Target, a tRNA-specific adenosine deaminase from Ignavibacteriota (possibly a single domain of it): MNFHQQMMAIALEEAAIAVSKGEVPIGAVITIGDEIIARAHNLTETNKSPLAHAELLAIEKAASVLNEIRLAGCTLYVTLEPCLMCTGGIVLARIEQVFFGCRDPKAGACRTLYEAADDNRLNHQSIVREGIMEEECSAILQNFFQDLRKKKKSK

Starting design, an 86-residue minibinder: GEEELNRVEAEGDKLYRSINRVFEKAGIRDERTREYRHKVSKLKVKMVRVIKAARKNGGDAEATVREIMREMRKVARAFRKWLRSQ

The site on the target combined helix residues V65 and L66, the following loop (N67, E68, R70, A72, G73), and strand residues I32, E35, I37, I127 and R129. Other target loops contributed G33, D34, E96, D118, N120 and H124 through S126. The starting binder met this surface with helices 1 and 2 and the loop between them. Its Y16, R17 and K44 gathered around target E68, its S41 rested on target I32, and its R49 formed a salt bridge with target E35.

All structures and outcomes here were computed, and none was measured. Each trial edited the best design so far, called the baseline, and edits always refer to binder residues.

## Trial 1: E24D/K44H

The binder with E24D/K44H was predicted to underperform the baseline by a wide margin. In helix 2, binder K44 had lain against target L66 and E68, hydrogen-bonding to the backbone of the former and forming a salt bridge with the latter. Binder E24, in helix 1, had only grazed target R70. The variant could not be placed reliably on the target. Histidine, shorter and mostly uncharged, probably substituted poorly for lysine, although the edits were not separated. Neither was kept.

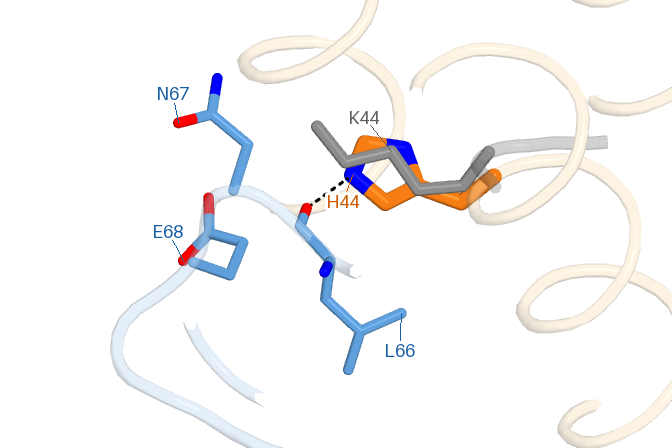
Binder edit K44H beside target L66, N67 and E68, with the old side chain gray, the new one orange and target residues blue. Dashes in these pictures mark polar contacts in a single prediction; some don't hold up in repeat predictions, and the text doesn't count them.

## Trial 2: K44S/R49P

In the K44S/R49P variant, the modelled interaction with the target was greatly weakened. These helix 2 edits removed the charges that had paired with target E68 and E35, and no dependable binding arrangement emerged. Proline also lacks the backbone NH that a helix uses for hydrogen bonding, so lost salt bridges, a distorted helix or both could have been responsible. The pair was discarded.

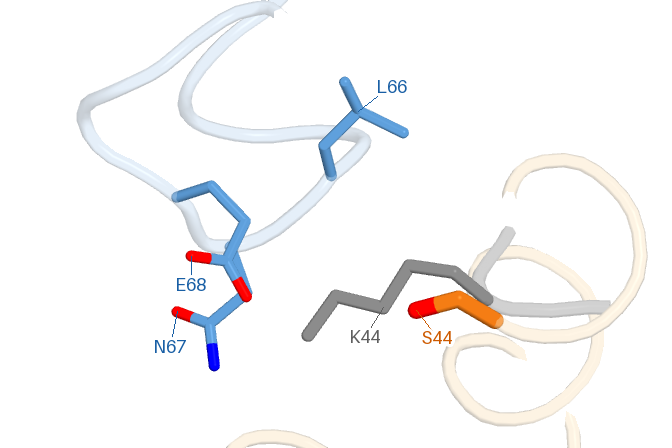
K44S near target L66, N67 and E68, with the variant superimposed on the baseline pose.

## Trial 3: R29K/K44Y

R29K/K44Y was evaluated next, and this binder was predicted to bind far more weakly than the baseline. Its position on the target was uncertain. Binder R29, in the loop, had leaned on target I127, and lysine at least preserved its charge. Tyrosine at binder position 44 put a bulky neutral ring where a flexible cation had met target E68, making it the likelier cause. The baseline stayed.

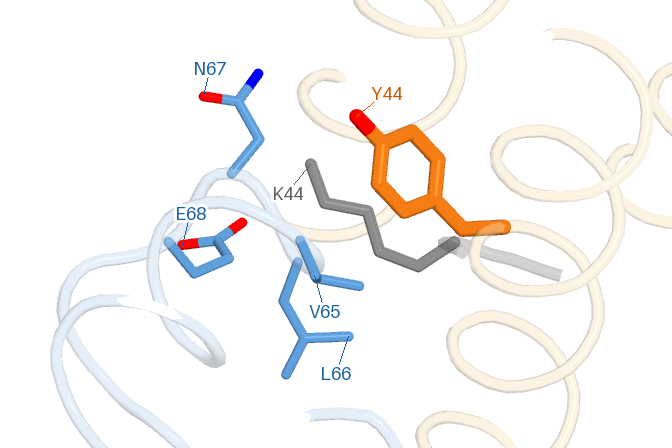
K44Y alongside target V65, L66, N67 and E68.

## Trial 4: E3A

When introduced into the binder, E3A had essentially no effect on predicted binding. Neither glutamate nor alanine at this early position in helix 1 made a lasting contact with the target, so the charge presumably contributed little to the interface. The edit was not carried forward.

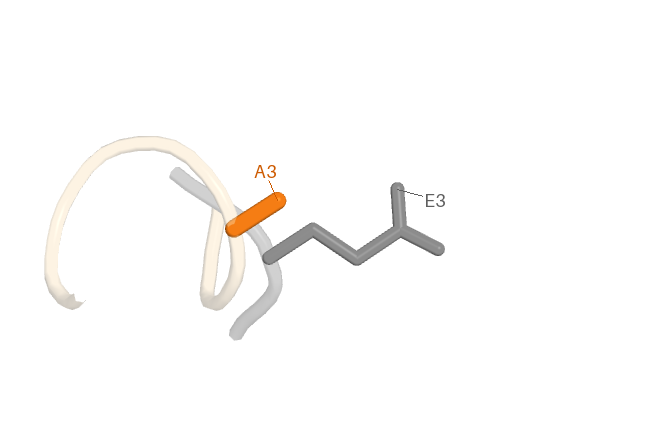
E3A, with no target residue near enough to be drawn.

## Trial 5: R29L

The R29L form of the binder was expected to grip the target about as tightly as the baseline. Leucine gave up the arginine's contact with target I127. Elsewhere, binder R37 settled against target G73 and binder V48 against target N67, while binder R17 stopped packing against target E68. These gains and losses may have offset one another, and the baseline was retained.

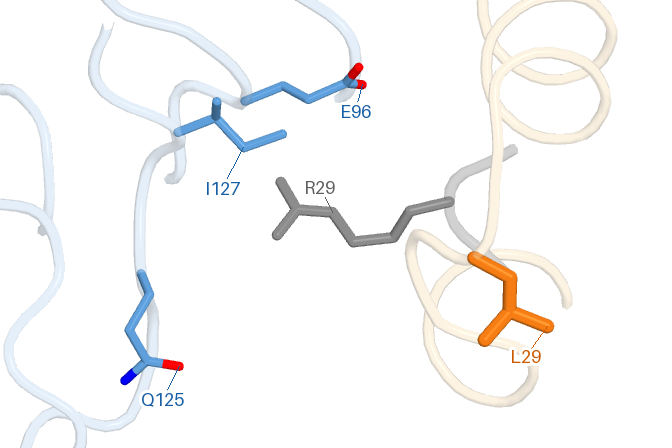
R29L with target E96, Q125 and I127.

## Trial 6: R34K/K44N

R34K/K44N, within helix 2, strongly disfavored binding in the prediction. Binder R34 had rested against target E96, but the variant gave no trustworthy complex from which to read new contacts. R34K conserved the charge, whereas K44N sacrificed both charge and reach. Asparagine's ability to donate hydrogen bonds was perhaps insufficient beside the acidic target E68. Both edits were dropped.

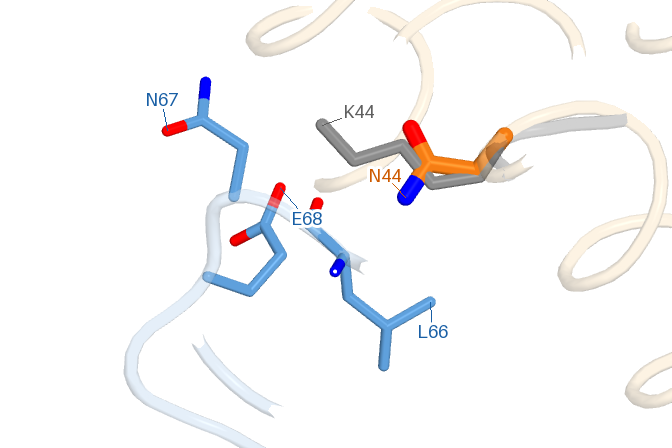
K44N near target L66, N67 and E68, with the variant overlaid on the baseline pose.

## Trial 7: K44A/V48L

The binder with K44A/V48L fell far short of the baseline in computed binding, and its placement was unresolved. Alanine could supply neither the lysine's salt bridge nor its hydrogen bond. Binder V48, a turn further along helix 2, had only brushed target V65, L66 and N67. The larger leucine may have failed to compensate or added crowding of its own. Neither edit was adopted.

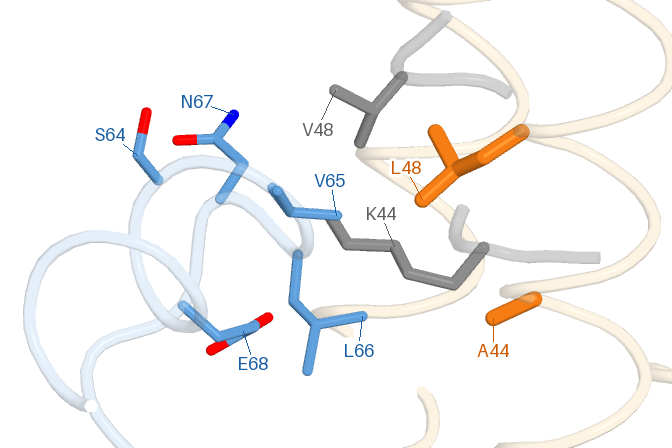
K44A/V48L facing target residues S64 through E68.

## Trial 8: N20M/H38R

In the N20M/H38R variant, the predicted interaction with the target was preserved. Methionine in helix 1 skimmed target A72 much as asparagine had. In helix 2, binder H38 had packed against target G33 and D34, whereas arginine formed a salt bridge with target E96 instead. This looked like an even exchange, and the baseline remained.

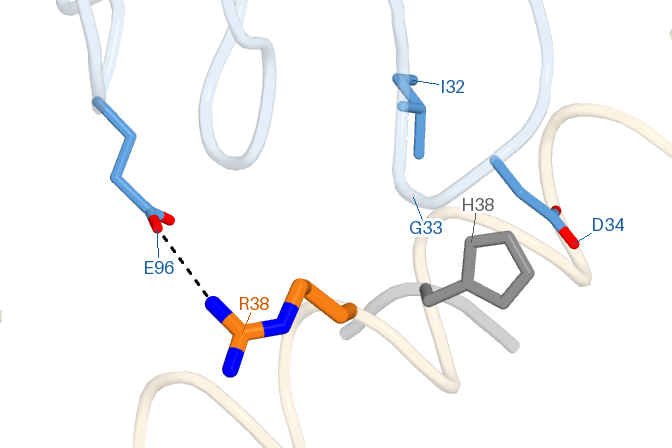
H38R among target I32, G33, D34 and E96.

## Trial 9: R37F/K44E

On evaluation, R37F/K44E gave a binder expected to bind much more weakly than the baseline, with no convincing bound pose. Binder R37, in helix 2, had made only glancing contact with target A72 and G73. K44E reversed the charge facing target E68, plausibly turning attraction into repulsion, although the phenylalanine could also have contributed. The pair was rejected.

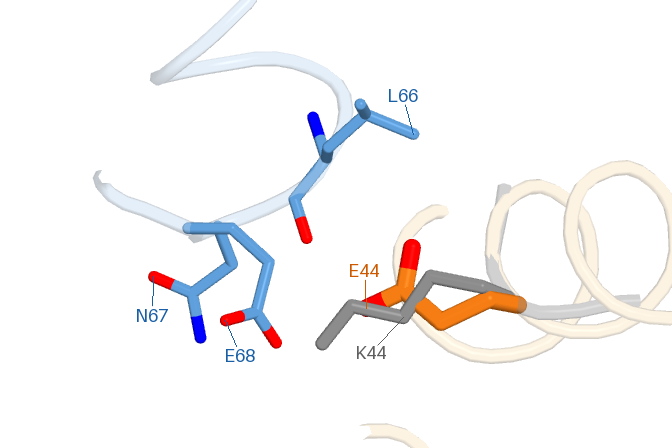
K44E near target L66, N67 and E68, with the variant placed in the baseline pose.

## Trial 10: E24K

Introducing E24K left modelled binding about the same. Binder E24 had been in marginal contact with target R70, and lysine found no consistent partner. Reversing a charge near an arginine can be costly, so this tolerance suggested that the pairing mattered little in this baseline. The edit was not kept.

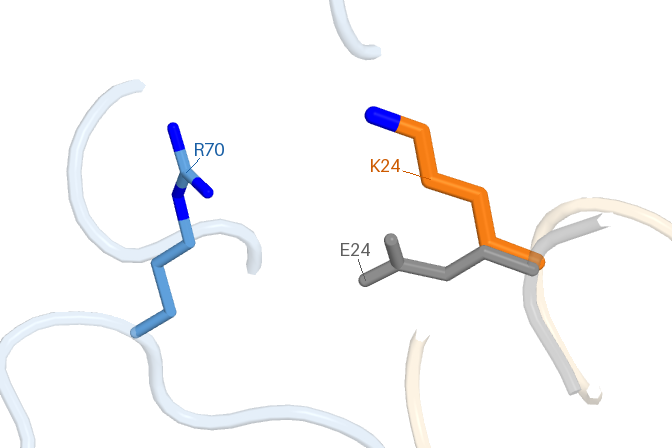
E24K and target R70.

## Trial 11: R17F/V48I

The R17F/V48I form was predicted to hold the target far less tightly, and its contacts could not be assigned with confidence. Binder R17 had reached from helix 1 to pack against target E68 and form a salt bridge with it, a bond phenylalanine cannot make. That loss was a plausible cause, but extra bulk at binder position 48, near target V65 through N67, could not be excluded. The starting design remained the baseline.

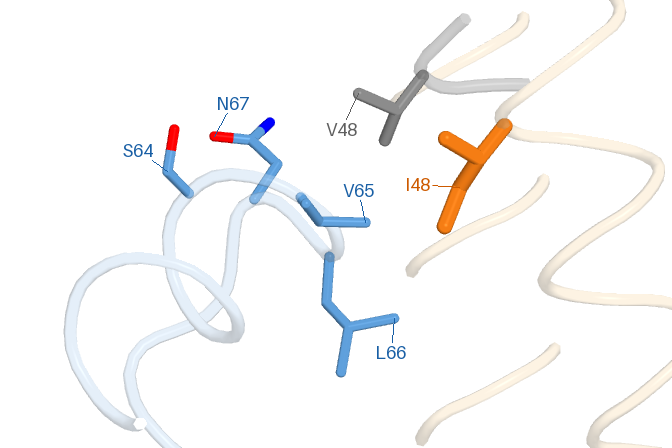
V48I beside target S64, V65, L66 and N67.

## Trial 12: V45L

V45L, within helix 2, favored predicted binding to the target. Valine had scarcely reached target E35, whereas leucine packed against target E35, I37 and L66. Leucine extends one carbon further from the backbone, which probably let it cover nonpolar surface that valine left open. Packing also appeared between binder R29 and target Q125, binder R34 and target I127, and binder H38 and target G73. The V45L variant became the baseline.

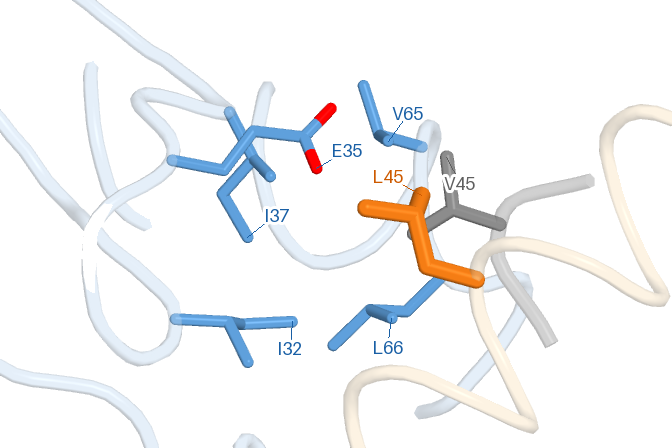
V45L with target I32, E35, I37, V65 and L66.

## Trial 13: N20Q

The binder with N20Q roughly matched the baseline in predicted binding. The longer glutamine turned a faint touch on target A72 into packing, and binder R37 gained a salt bridge with target E96. However, binder R29 lost its packing against target Q125 and its hydrogen bond to that residue's backbone. The changes apparently balanced, and N20Q was set aside.

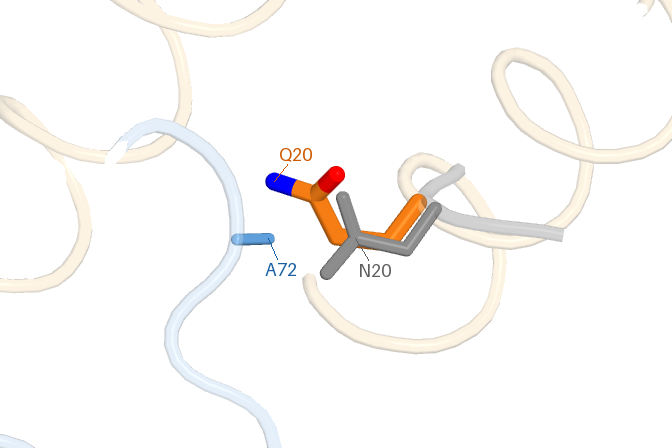
N20Q next to target A72.

## Trial 14: R29A

In the R29A variant, the computed interaction with the target was maintained. Alanine lost the arginine's packing and backbone hydrogen bond at target Q125 and merely grazed target I127, while binder R37 gained a salt bridge with target E96. Together with R29L, this suggested that the loop arginine was dispensable. The baseline was unchanged.

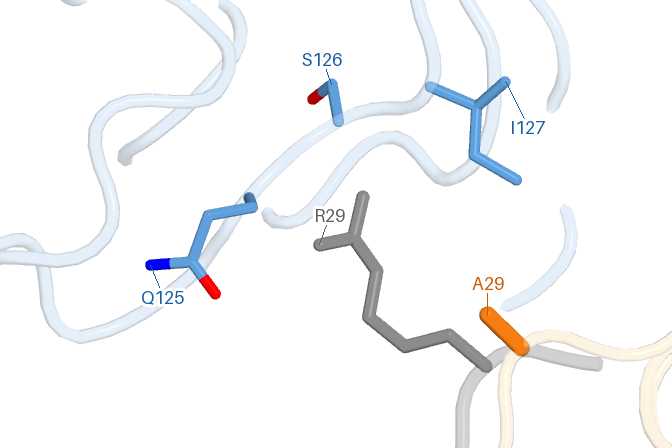
R29A near target Q125, S126 and I127.

## Trial 15: H38T

H38T was evaluated, and this binder was predicted to bind more strongly than the baseline. Histidine had lain against target G73 and hydrogen-bonded to target E96, yet threonine only brushed target I32, G33 and G73. These contacts did not explain the gain. A smaller side chain may have let helix 2 sit more comfortably than histidine or arginine allowed. H38T joined V45L in the baseline.

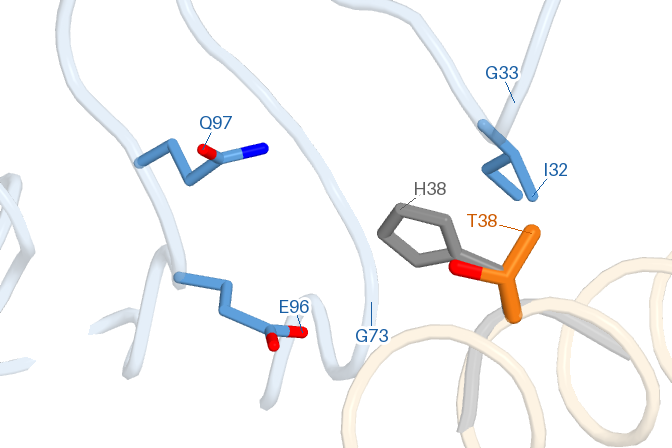
H38T among target I32, G33, G73, E96 and Q97.

## Trial 16: I28N/V75T

When introduced together, I28N/V75T improved modelled binding. In the binder's loop, I28 had made no persistent target contact. Asparagine packed against target E96 and hydrogen-bonded to the backbones of target E96 and Q125, which an amide can do and a hydrocarbon cannot. Binder E24 also came to rest on target R70. Binder position 75, in helix 3, had no stable target contact before or after. The contacts pointed toward I28N, but neither edit was tested alone, and both were carried forward.

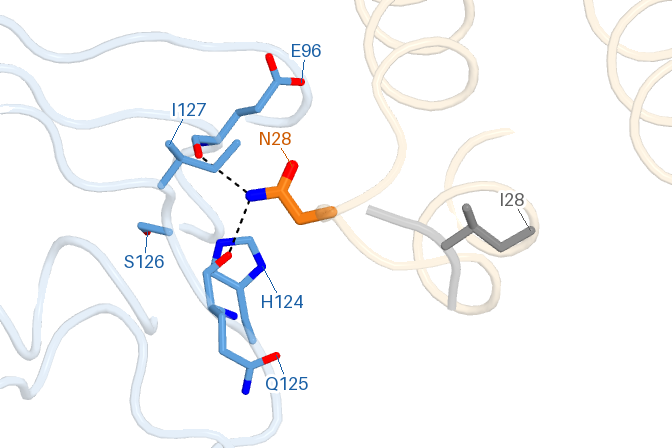
I28N with target E96 and H124 through I127, with the previous binder superimposed on the new pose.

## Trial 17: K44E

The K44E form of the binder was expected to grip the target far less tightly than the baseline, and no reliable complex was obtained. Here the loss could be assigned to binder position 44 alone. Glutamate could not donate the lysine's hydrogen bond to the backbone of target L66 and probably repelled target E68. The earlier neutral replacements, though paired with other edits, suggested that losing the lysine's interactions was costly even without repulsion. The lysine stayed.

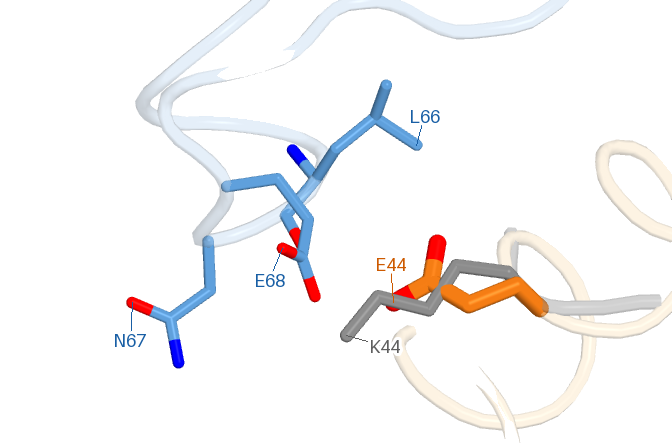
K44E beside target L66, N67 and E68, with the variant aligned to the baseline pose.

## Trial 18: R37N

R37N, within helix 2, had a roughly neutral influence on predicted binding. In this baseline, binder R37 lay against target A72 and G73 and formed a salt bridge with target E96. Asparagine made only a hydrogen bond to that glutamate, suggesting that a neutral polar partner sufficed. The edit was not adopted.

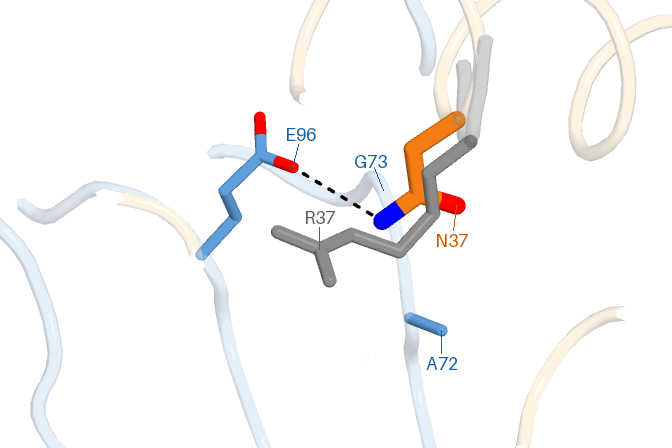
R37N with target A72, G73 and E96.

## The final design

The best design carried I28N/H38T/V45L/V75T. It was predicted to bind far better than the starting design, and its interface was modelled with confidence.

Final sequence: GEEELNRVEAEGDKLYRSINRVFEKAGNRDERTREYRTKVSKLKLKMVRVIKAARKNGGDAEATVREIMREMRKTARAFRKWLRSQ

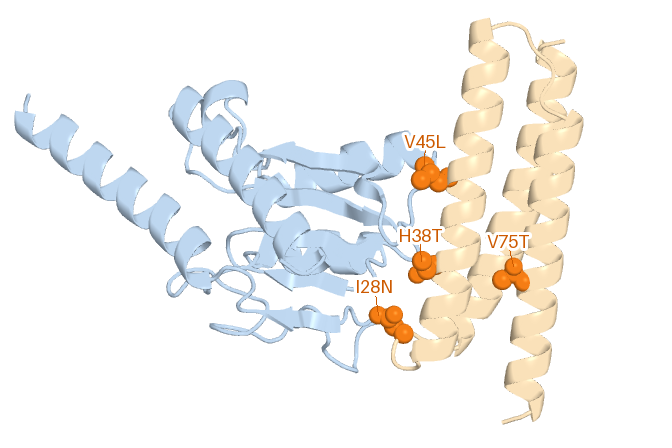
The whole final complex, with the target pale blue, the binder pale orange and side chains that differ from the start shown as orange spheres.

## What the predictions favored

The predictions favored long, positively charged side chains around target E68. The clearest case was binder K44, which combined packing, a salt bridge and a hydrogen bond to the backbone of target L66. Binder R17 and the aromatic Y16 completed that cluster, although neither was tested alone. Nearby, leucine was preferred to valine at binder position 45, where it reached target I37 and L66.

Threonine was favored over histidine at binder position 38. Asparagine at binder position 28, introduced alongside V75T, supplied an amide for exposed target backbone. Binder S41 engaged target I32 and A72, and binder E24, K42 and R49 formed salt bridges with target R70, D34 and E35, respectively, though their individual value was not established. Binder positions 3, 20 and 29 tolerated change, and position 37 accepted a neutral amide.

Above all, the predictions argued against replacing binder K44, since every variant lacking it fared far worse. With less certainty, because these edits came only in pairs, they also discouraged removing the charge of binder R17, putting proline in helix 2 and enlarging binder V48.